# An antibody Fv against a Pseudomonas immunity protein

The target is immunity protein 10 of a Pseudomonas polymorphic toxin system, or possibly one domain of it: MDSVKILIIKNGKRQSAELLCDSENLSITFVMADGYRNSYFGDDFYKCLGHVREDHRDVTFLCKGAKINVHPSTMSSQMSLGVKAYELTLGKQAFRSDLVSIFDYEENNLTNEPEVQEEFFMRWVESDISDE

The starting antibody Fv is: VH: QVQLQQSGPRLVRPSQTLSLTCAISGDSINSEGRVWSWIRQSPSRGLEWLGRTYYDESWRNEYAVSVKSRITVNPDTSRNQFTLQLNSVTPEDTALYYCARANSSFNPFAFDYWGQGTLVTVSS VL: QSALTQPASVSGSPGQSITISCTGTSSDVGLIELLTWYQQHPDKAPKVLLYYVRVRASGVSSRFSGSKSGNTASLTISGLQAEDQADYHCSSYDRSDGNVFGGGTKLTVL

Here is the predicted structure of the unmutated complex.
Amino acid sequence: MDSVKILIIKNGKRQSAELLCDSENLSITFVMADGYRNSYFGDDFYKCLGHVREDHRDVTFLCKGAKINVHPSTMSSQMSLGVKAYELTLGKQAFRSDLVSIFDYEENNLTNEPEVQEEFFMRWVESDISDE
Amino acid sequence: QVQLQQSGPRLVRPSQTLSLTCAISGDSINSEGRVWSWIRQSPSRGLEWLGRTYYDESWRNEYAVSVKSRITVNPDTSRNQFTLQLNSVTPEDTALYYCARANSSFNPFAFDYWGQGTLVTVSS
Amino acid sequence: QSALTQPASVSGSPGQSITISCTGTSSDVGLIELLTWYQQHPDKAPKVLLYYVRVRASGVSSRFSGSKSGNTASLTISGLQAEDQADYHCSSYDRSDGNVFGGGTKLTVL
């Protein structure tokens, strides 16, 4: 069980929140300062974080895992349980230099809709990927 | 053009080690994102993925549960090839063995280039 | 016991469309989202057709298309041609077993 702190915006206020990551049960427990606590299950932590965000659409999650163009590779999902993911650019191959933690701070291009992230990912997969 | 060329013995006795080599041309074994796998095919079990190797800051391996205790896949960057070793073989290991490449860690199960296949018989 | 179930055979006439199904067992809905299709002619290695359910591999005809519904993926071949006669395999990923393959479907072009 690993604890990670992220920043969120709720009711216009920036505050710290805690994510308790359980690799044995593949869950994230979302904890807020007011005592809110709930657990979310998924195939990896990227997916768990997606379920947290779906359930709290009124909250802005200031992390890379909420960014529209951030997605783990299948290999990253297996090895880091999706904690490491790639910032994707349409038409470009993803490299190690594009690798980020889903918990890293981010304030741009965020969504609480995991389907928007999956839709972007499929667009990236379907784009004509060039080596550069 | 990418080409995978297999070599190795076609007859192996029970309890011995099956060893196959896959030589790569038109690509580099340590190219970023590439995943190199061994797959076998038999009438009774169909297609069966055995294991893979790939470079991500270091060489990494992943093996199918069914063979995990007996398998080793080794990259050889100096010869641009990778090998399969399957220990303690039985007649149930008789199959057509393939090596294959997956172009991306995003899709390590989509094999875009395959070796020619090596039919290995495990028999006395 | 494959985690992916395919019909043993399907048939169709030239010019028609046919569909081959691949169904994941019960609790692995995510398995279908990673679904890959291969074509295999006799005495040849498999050739990838589609991955991520619907994305055509380079050089694959638009006559091959893929879709999913629930835990079932489907490969559709339109404008059936004699050279489409082959074995078709679905494949995906299972967290506990690694890469998994369906049992294969033999397509006969009448």

Residues are numbered sequentially along each chain, not by an antibody convention. All structures and binding effects here are computed, not measured in a laboratory.

In the starting model, heavy-chain CDR-H3 lies along target T74 and M75 and reaches target Y86, F121 and W124. CDR-H1 and CDR-H2 meet target R96, and CDR-H2 also covers target M75, Q78 and M79. The light chain touches target Q78 and the helix carrying target M122, V125 and E126.

## The heavy-chain loops and their surroundings

The first candidate combines heavy-chain R60->I with light-chain R95->G, and is predicted to weaken binding greatly. Originally, heavy-chain R60 rests against target M79, while light-chain R95 grazes target D43, S77, Q78 and L81. The mutant cannot be placed reliably on the target, so its contacts are unknown. Losing either long, charged side chain could be responsible.

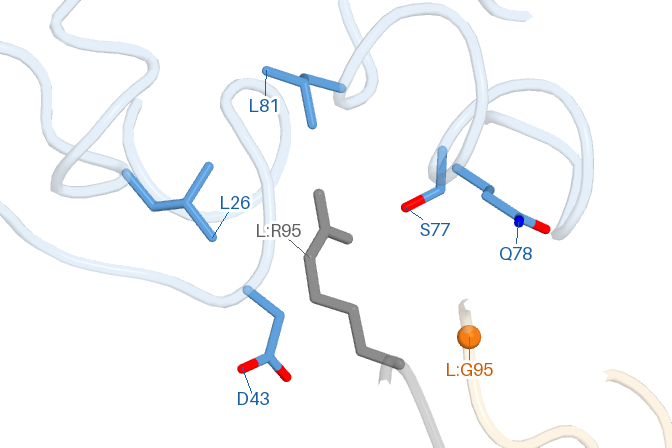
Light-chain R95->G near target D43, S77, Q78 and L81, with the old side chain gray, the new one orange and target residues blue. In every panel, a dashed line is a polar contact in that particular model; some don't hold up in repeat predictions, and the text doesn't count them.

Heavy-chain E57->S with heavy-chain F106->V gives a poorer predicted binder. Position 57 skims target R96 either way. Heavy-chain F106, however, nestles among target P72, S73, Y86, L88, A94, F121 and W124, and its backbone hydrogen-bonds to target T74. Valine keeps only the W124 contact, and neighbouring contacts rearrange. It is probably too small for this largely hydrophobic pocket.

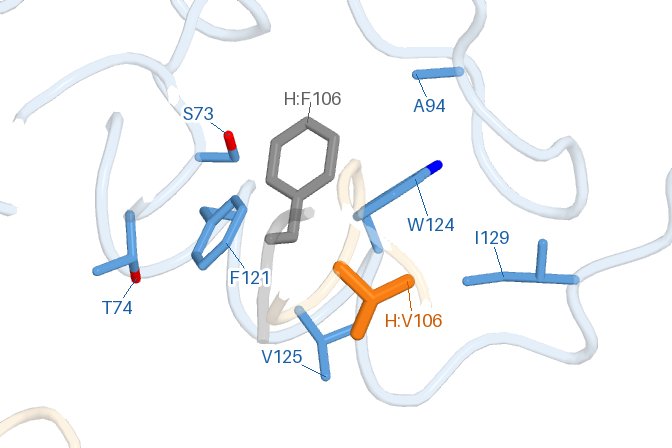
Heavy-chain F106->V among target S73, T74, A94, F121 and W124.

Heavy-chain R52->E plus heavy-chain Y54->F is predicted to be severely damaging. In the starting design, heavy-chain R52 lies against target M75 and hydrogen-bonds to target Q78, while heavy-chain Y54 covers target M75 and M79. No dependable binding arrangement emerges for the mutant. Charge reversal is chemically more drastic than removing a hydroxyl, but this pair cannot separate their effects.

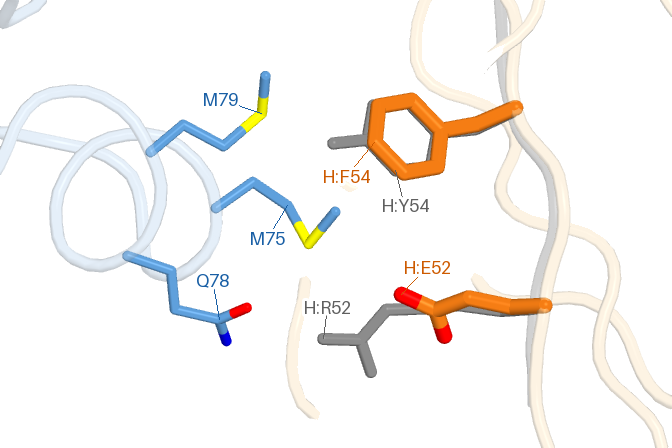
Heavy-chain R52->E and Y54->F, laid onto the earlier design's pose beside target M75, Q78 and M79.

The pair heavy-chain Y55->F and E57->L is predicted to be tolerated, with binding about unchanged. Either ring at position 55 only brushes target R96. Leucine at 57 makes fuller contact with that arginine than glutamate does, without evident benefit. The starting design remains the best so far.

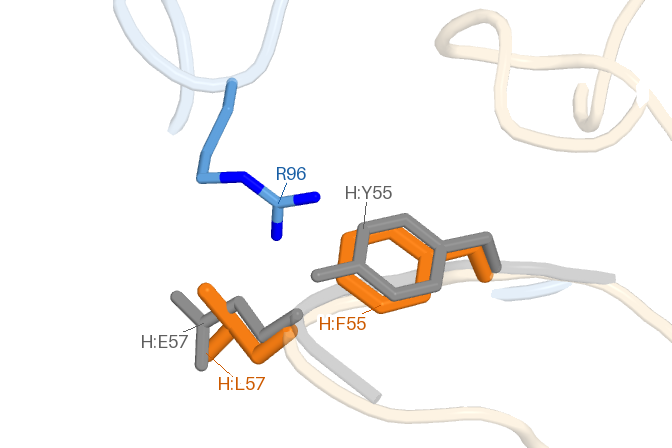
Heavy-chain Y55->F and E57->L beside target R96.

Heavy-chain E32->Y together with heavy-chain N103->K is predicted to boost binding. The tyrosine keeps glutamate's contacts with target F95 and R96, and trades a hydrogen bond to the R96 backbone for packing and hydrogen bonding with target Y86. The lysine reaches target S130, where asparagine has no stable partner. Either addition may outweigh the loss of the hydrogen bond between light-chain Y93 and target Q78. Both mutations are carried forward.

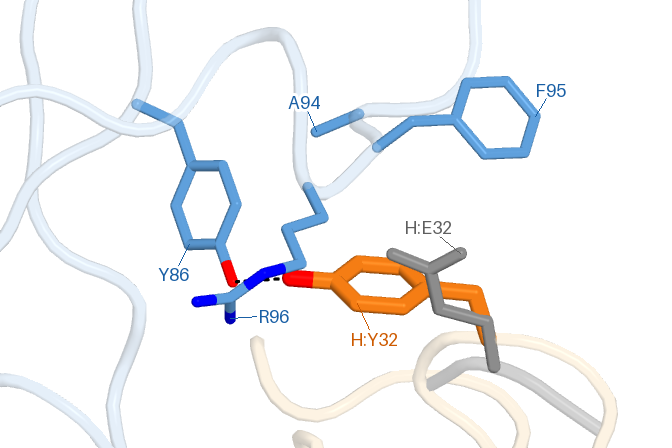
Heavy-chain E32->Y with target Y86, A94, F95 and R96.

## The aromatic pocket and the light-chain flanks

Against this new best design, heavy-chain Y113->R with light-chain R54->T is predicted to leave binding much the same. Heavy-chain position 113 loses a faint contact with target E132. Light-chain position 54 gives up its salt bridge to target E126 and merely grazes target M122. That bridge may be worth little, as is common when water competes for the charges. Neither mutation is kept.

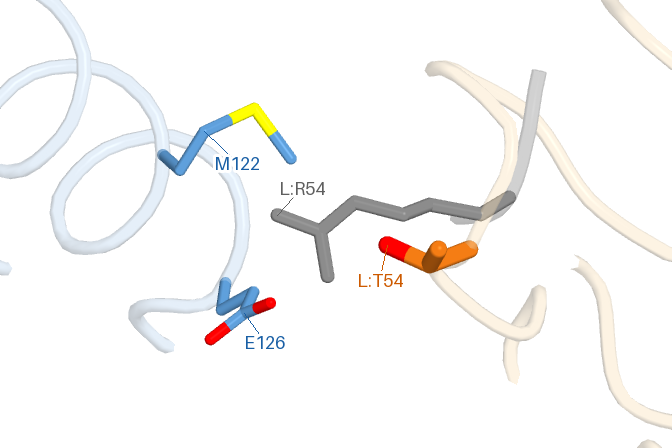
Light-chain R54->T beside target M122 and E126.

Heavy-chain F106->Y with light-chain E33->L is predicted to diminish binding sharply. Light-chain position 33 has no lasting target contact in either form. The tyrosine retains the backbone hydrogen bond to target T74, but of the pocket residues it packs only against target W124. The pocket probably lacks room or a partner for the hydroxyl. A new salt bridge from heavy-chain K103 to target D131 does not compensate.

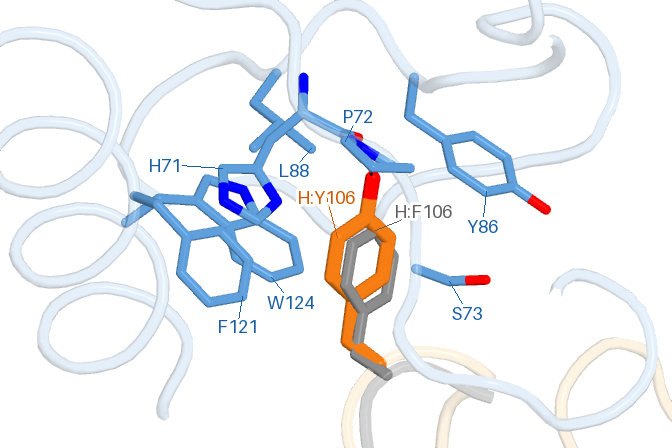
Heavy-chain F106->Y among target P72, S73, Y86, L88, F121 and W124.

Light-chain S58->R and Y93->L together are predicted to be neutral, and are not retained. Position 58 exchanges a glancing contact with target E132 for one with target I129. Leucine at 93 rests on target Q78 as tyrosine does, suggesting that this contact does not require a ring.

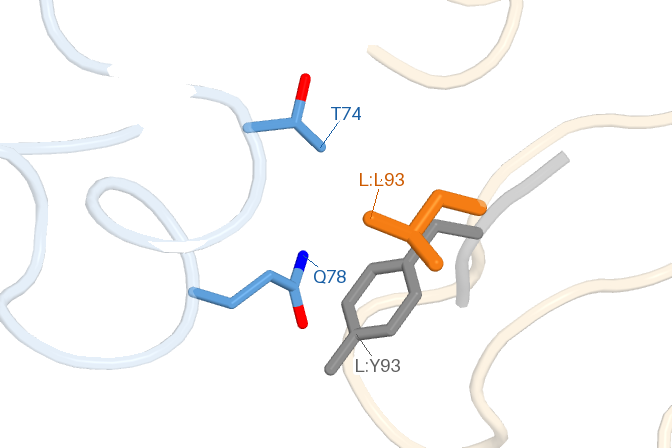
Light-chain Y93->L near target T74 and Q78.

The candidate carrying heavy-chain Y54->F and light-chain G30->R is a better predicted binder. The phenylalanine touches target M75 and M79, whereas tyrosine in the preceding design touches only M75, and a nonpolar ring plausibly suits these methionines. The arginine lies against acidic target D43, which glycine scarcely reaches. Elsewhere, heavy-chain K103 forms a salt bridge with target D131, and light-chain Y93 regains its hydrogen bond to target Q78. Both mutations are kept, and the result points to heavy-chain R52->E as the likelier problem in the earlier pairing with Y54->F.

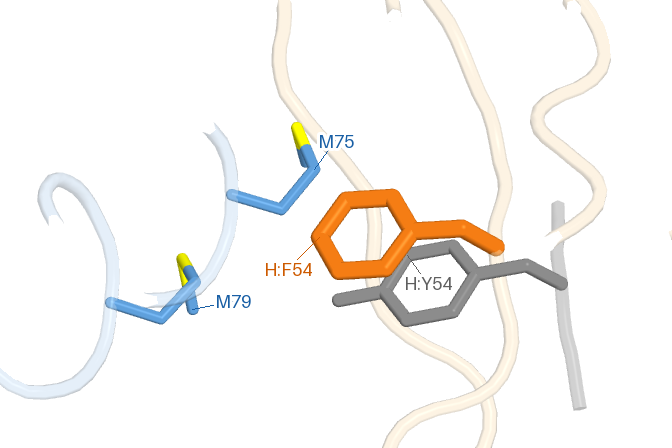
Heavy-chain Y54->F beside target M75 and M79.

Heavy-chain F106->Y, now paired with light-chain R95->K, is predicted to weaken binding greatly. The tyrosine loses the pocket contacts apart from a slight touch on target W124, and heavy-chain S105 loses its backbone hydrogen bonds to target T74 and M75. The lysine lies against target Q78 without arginine's hydrogen bonds to target D43 and Q78. Both may contribute, but the repeated loss of pocket packing argues against tyrosine.

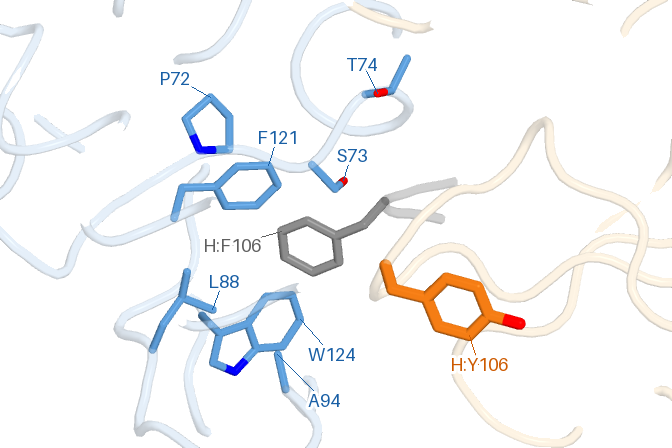
Heavy-chain F106->Y with target S73, T74, L88, A94, F121 and W124.

## Around the target's S73 to Q78 segment

Heavy-chain S105->K plus light-chain R30->K is predicted to diminish binding. Lysine at 105 preserves serine's packing and backbone hydrogen bond with target M75 but loses the backbone bond to target T74. Heavy-chain F109 also comes away from T74. The long side chain may disturb the loop's fit, outweighing the salt bridge that light-chain K30 makes with target D43.

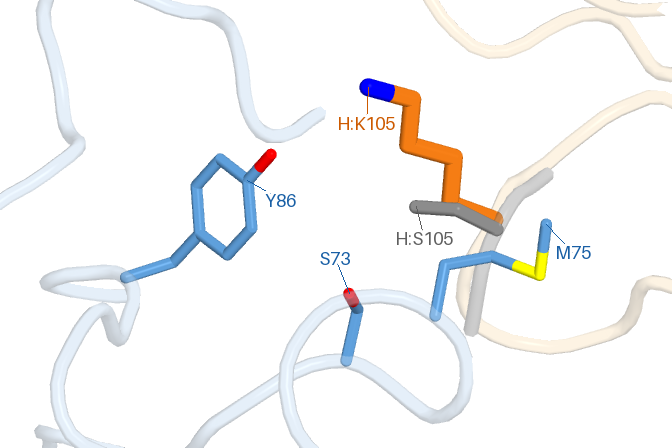
Heavy-chain S105->K near target S73, M75 and Y86.

Heavy-chain V35->L with heavy-chain S105->P is predicted to be advantageous. The longer leucine reaches target M75, where valine has no steady contact. Proline retains serine's packing on M75 and its backbone hydrogen bonds to target T74 and M75, and adds contact with target S73. Its ring may steady the loop in a suitable shape, although leucine could equally explain the gain. Light-chain R95 also gains a hydrogen bond to target S77. Both mutations join the best design so far.

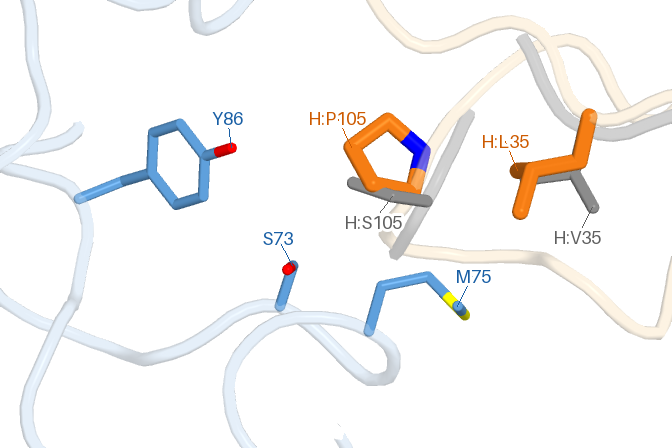
Heavy-chain V35->L and S105->P with target S73, M75 and Y86.

Combining heavy-chain F106->I with light-chain V55->G gives a far poorer predicted binder. Isoleucine keeps only target W124 from the pocket, and glycine gives up valine's packing on target V125 and E126. The binder shifts: heavy-chain P105 moves against target Y86, A94 and W124 and loses its backbone bond to target T74. A branched aliphatic side chain seems a poor substitute for the flat ring, though the glycine may add to the loss.

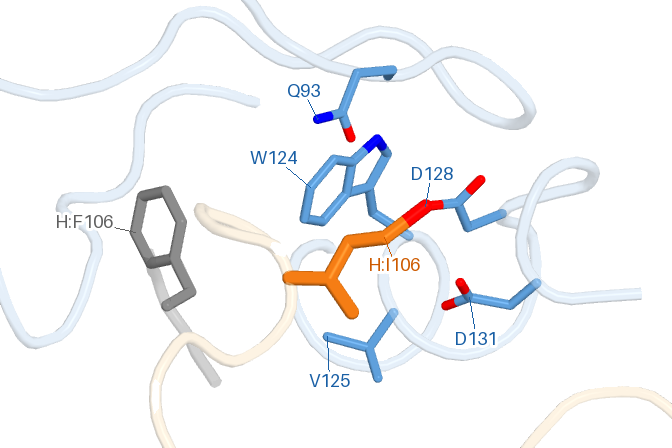
Heavy-chain F106->I near target Q93, W124, V125, D128 and D131, with the old binder laid onto the new pose.

Heavy-chain Y32->E with heavy-chain P105->N is predicted to weaken binding. The restored glutamate hydrogen-bonds to the backbone of target R96 instead of to target Y86. Asparagine keeps proline's contacts and adds its own hydrogen bond to Y86. The contacts alone therefore do not explain the result; losing tyrosine's broad surface or proline's rigidity might.

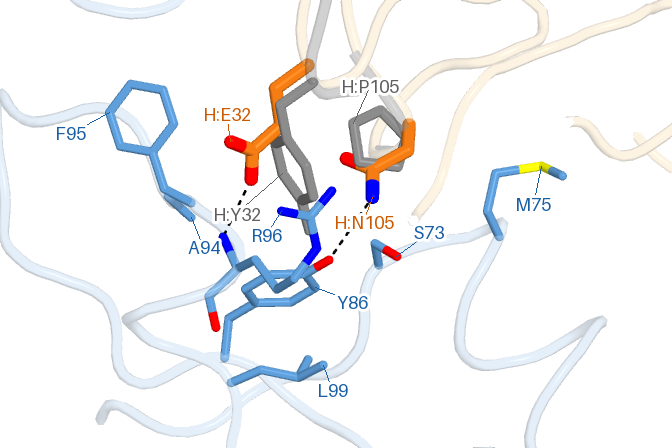
Heavy-chain Y32->E and P105->N with target S73, M75, Y86, F95 and R96.

Light-chain Y51->N plus light-chain R95->T is predicted to be damaging. Position 51 loses only a marginal contact with target V125. Light-chain R95 hydrogen-bonds to the backbones of target D43 and S77, to the S77 side chain and, through its own backbone, to target Q78. Threonine keeps just the packing on Q78, and heavy-chain F109 loses contact with target T74. Threonine's inability to span that polar network is the likelier cause.

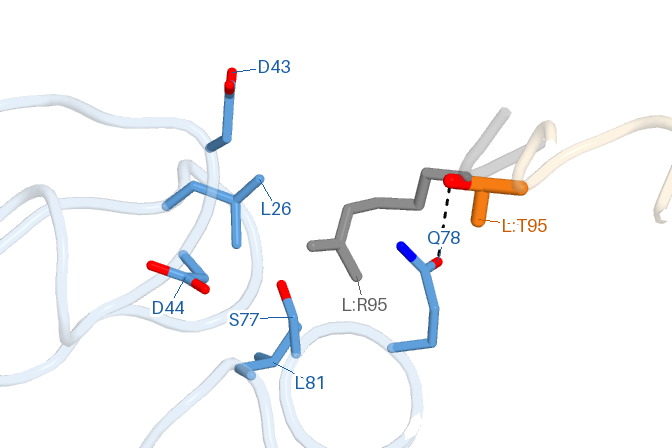
Light-chain R95->T among target D43, D44, S77, Q78 and L81.

## The interface as a whole

The best design overall carries heavy-chain E32->Y, V35->L, Y54->F, N103->K and S105->P, plus light-chain G30->R. It is a far better predicted binder than the starting design, and its interface is modelled with confidence.

Its sequence is: VH: QVQLQQSGPRLVRPSQTLSLTCAISGDSINSYGRLWSWIRQSPSRGLEWLGRTFYDESWRNEYAVSVKSRITVNPDTSRNQFTLQLNSVTPEDTALYYCARAKSPFNPFAFDYWGQGTLVTVSS VL: QSALTQPASVSGSPGQSITISCTGTSSDVRLIELLTWYQQHPDKAPKVLLYYVRVRASGVSSRFSGSKSGNTASLTISGLQAEDQADYHCSSYDRSDGNVFGGGTKLTVL

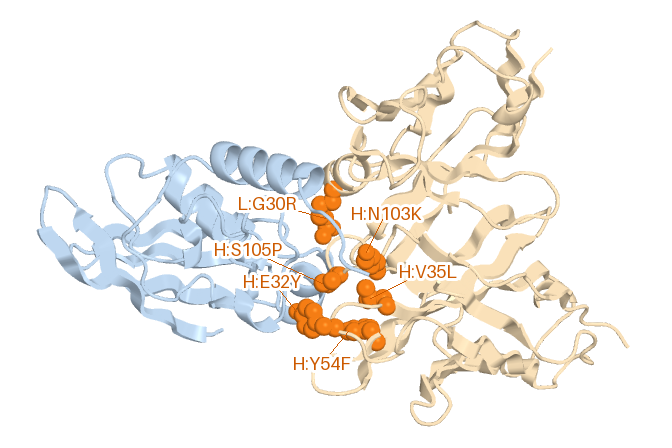
The whole final complex, with the target pale blue, the binder pale orange and side chains that differ from the start as orange spheres.

The predictions most clearly favor phenylalanine at heavy-chain 106, in the pocket formed around target Y86, A94, F121 and W124. Beside it, they favor proline at heavy-chain 105, with backbone bonds to target T74 and M75 intact, and nonpolar heavy-chain L35 and F54 over the target's M75 and M79 patch.

Around this core, the favored designs place heavy-chain Y32 by target Y86 and F95. They also use long, basic side chains: heavy-chain K103 near target S130, light-chain R30 at target D43, and light-chain R95 among target D43, S77 and Q78. Because mutations come in pairs, these individual roles remain inferences.

Heavy-chain 55, 57 and 113 and light-chain 54, 58 and 93 appear to tolerate the substitutions in the neutral candidates. The predictions discourage valine, isoleucine or tyrosine at heavy-chain 106 and, less certainly, lysine at heavy-chain 105, charge reversal at heavy-chain 52 and replacement of light-chain R95.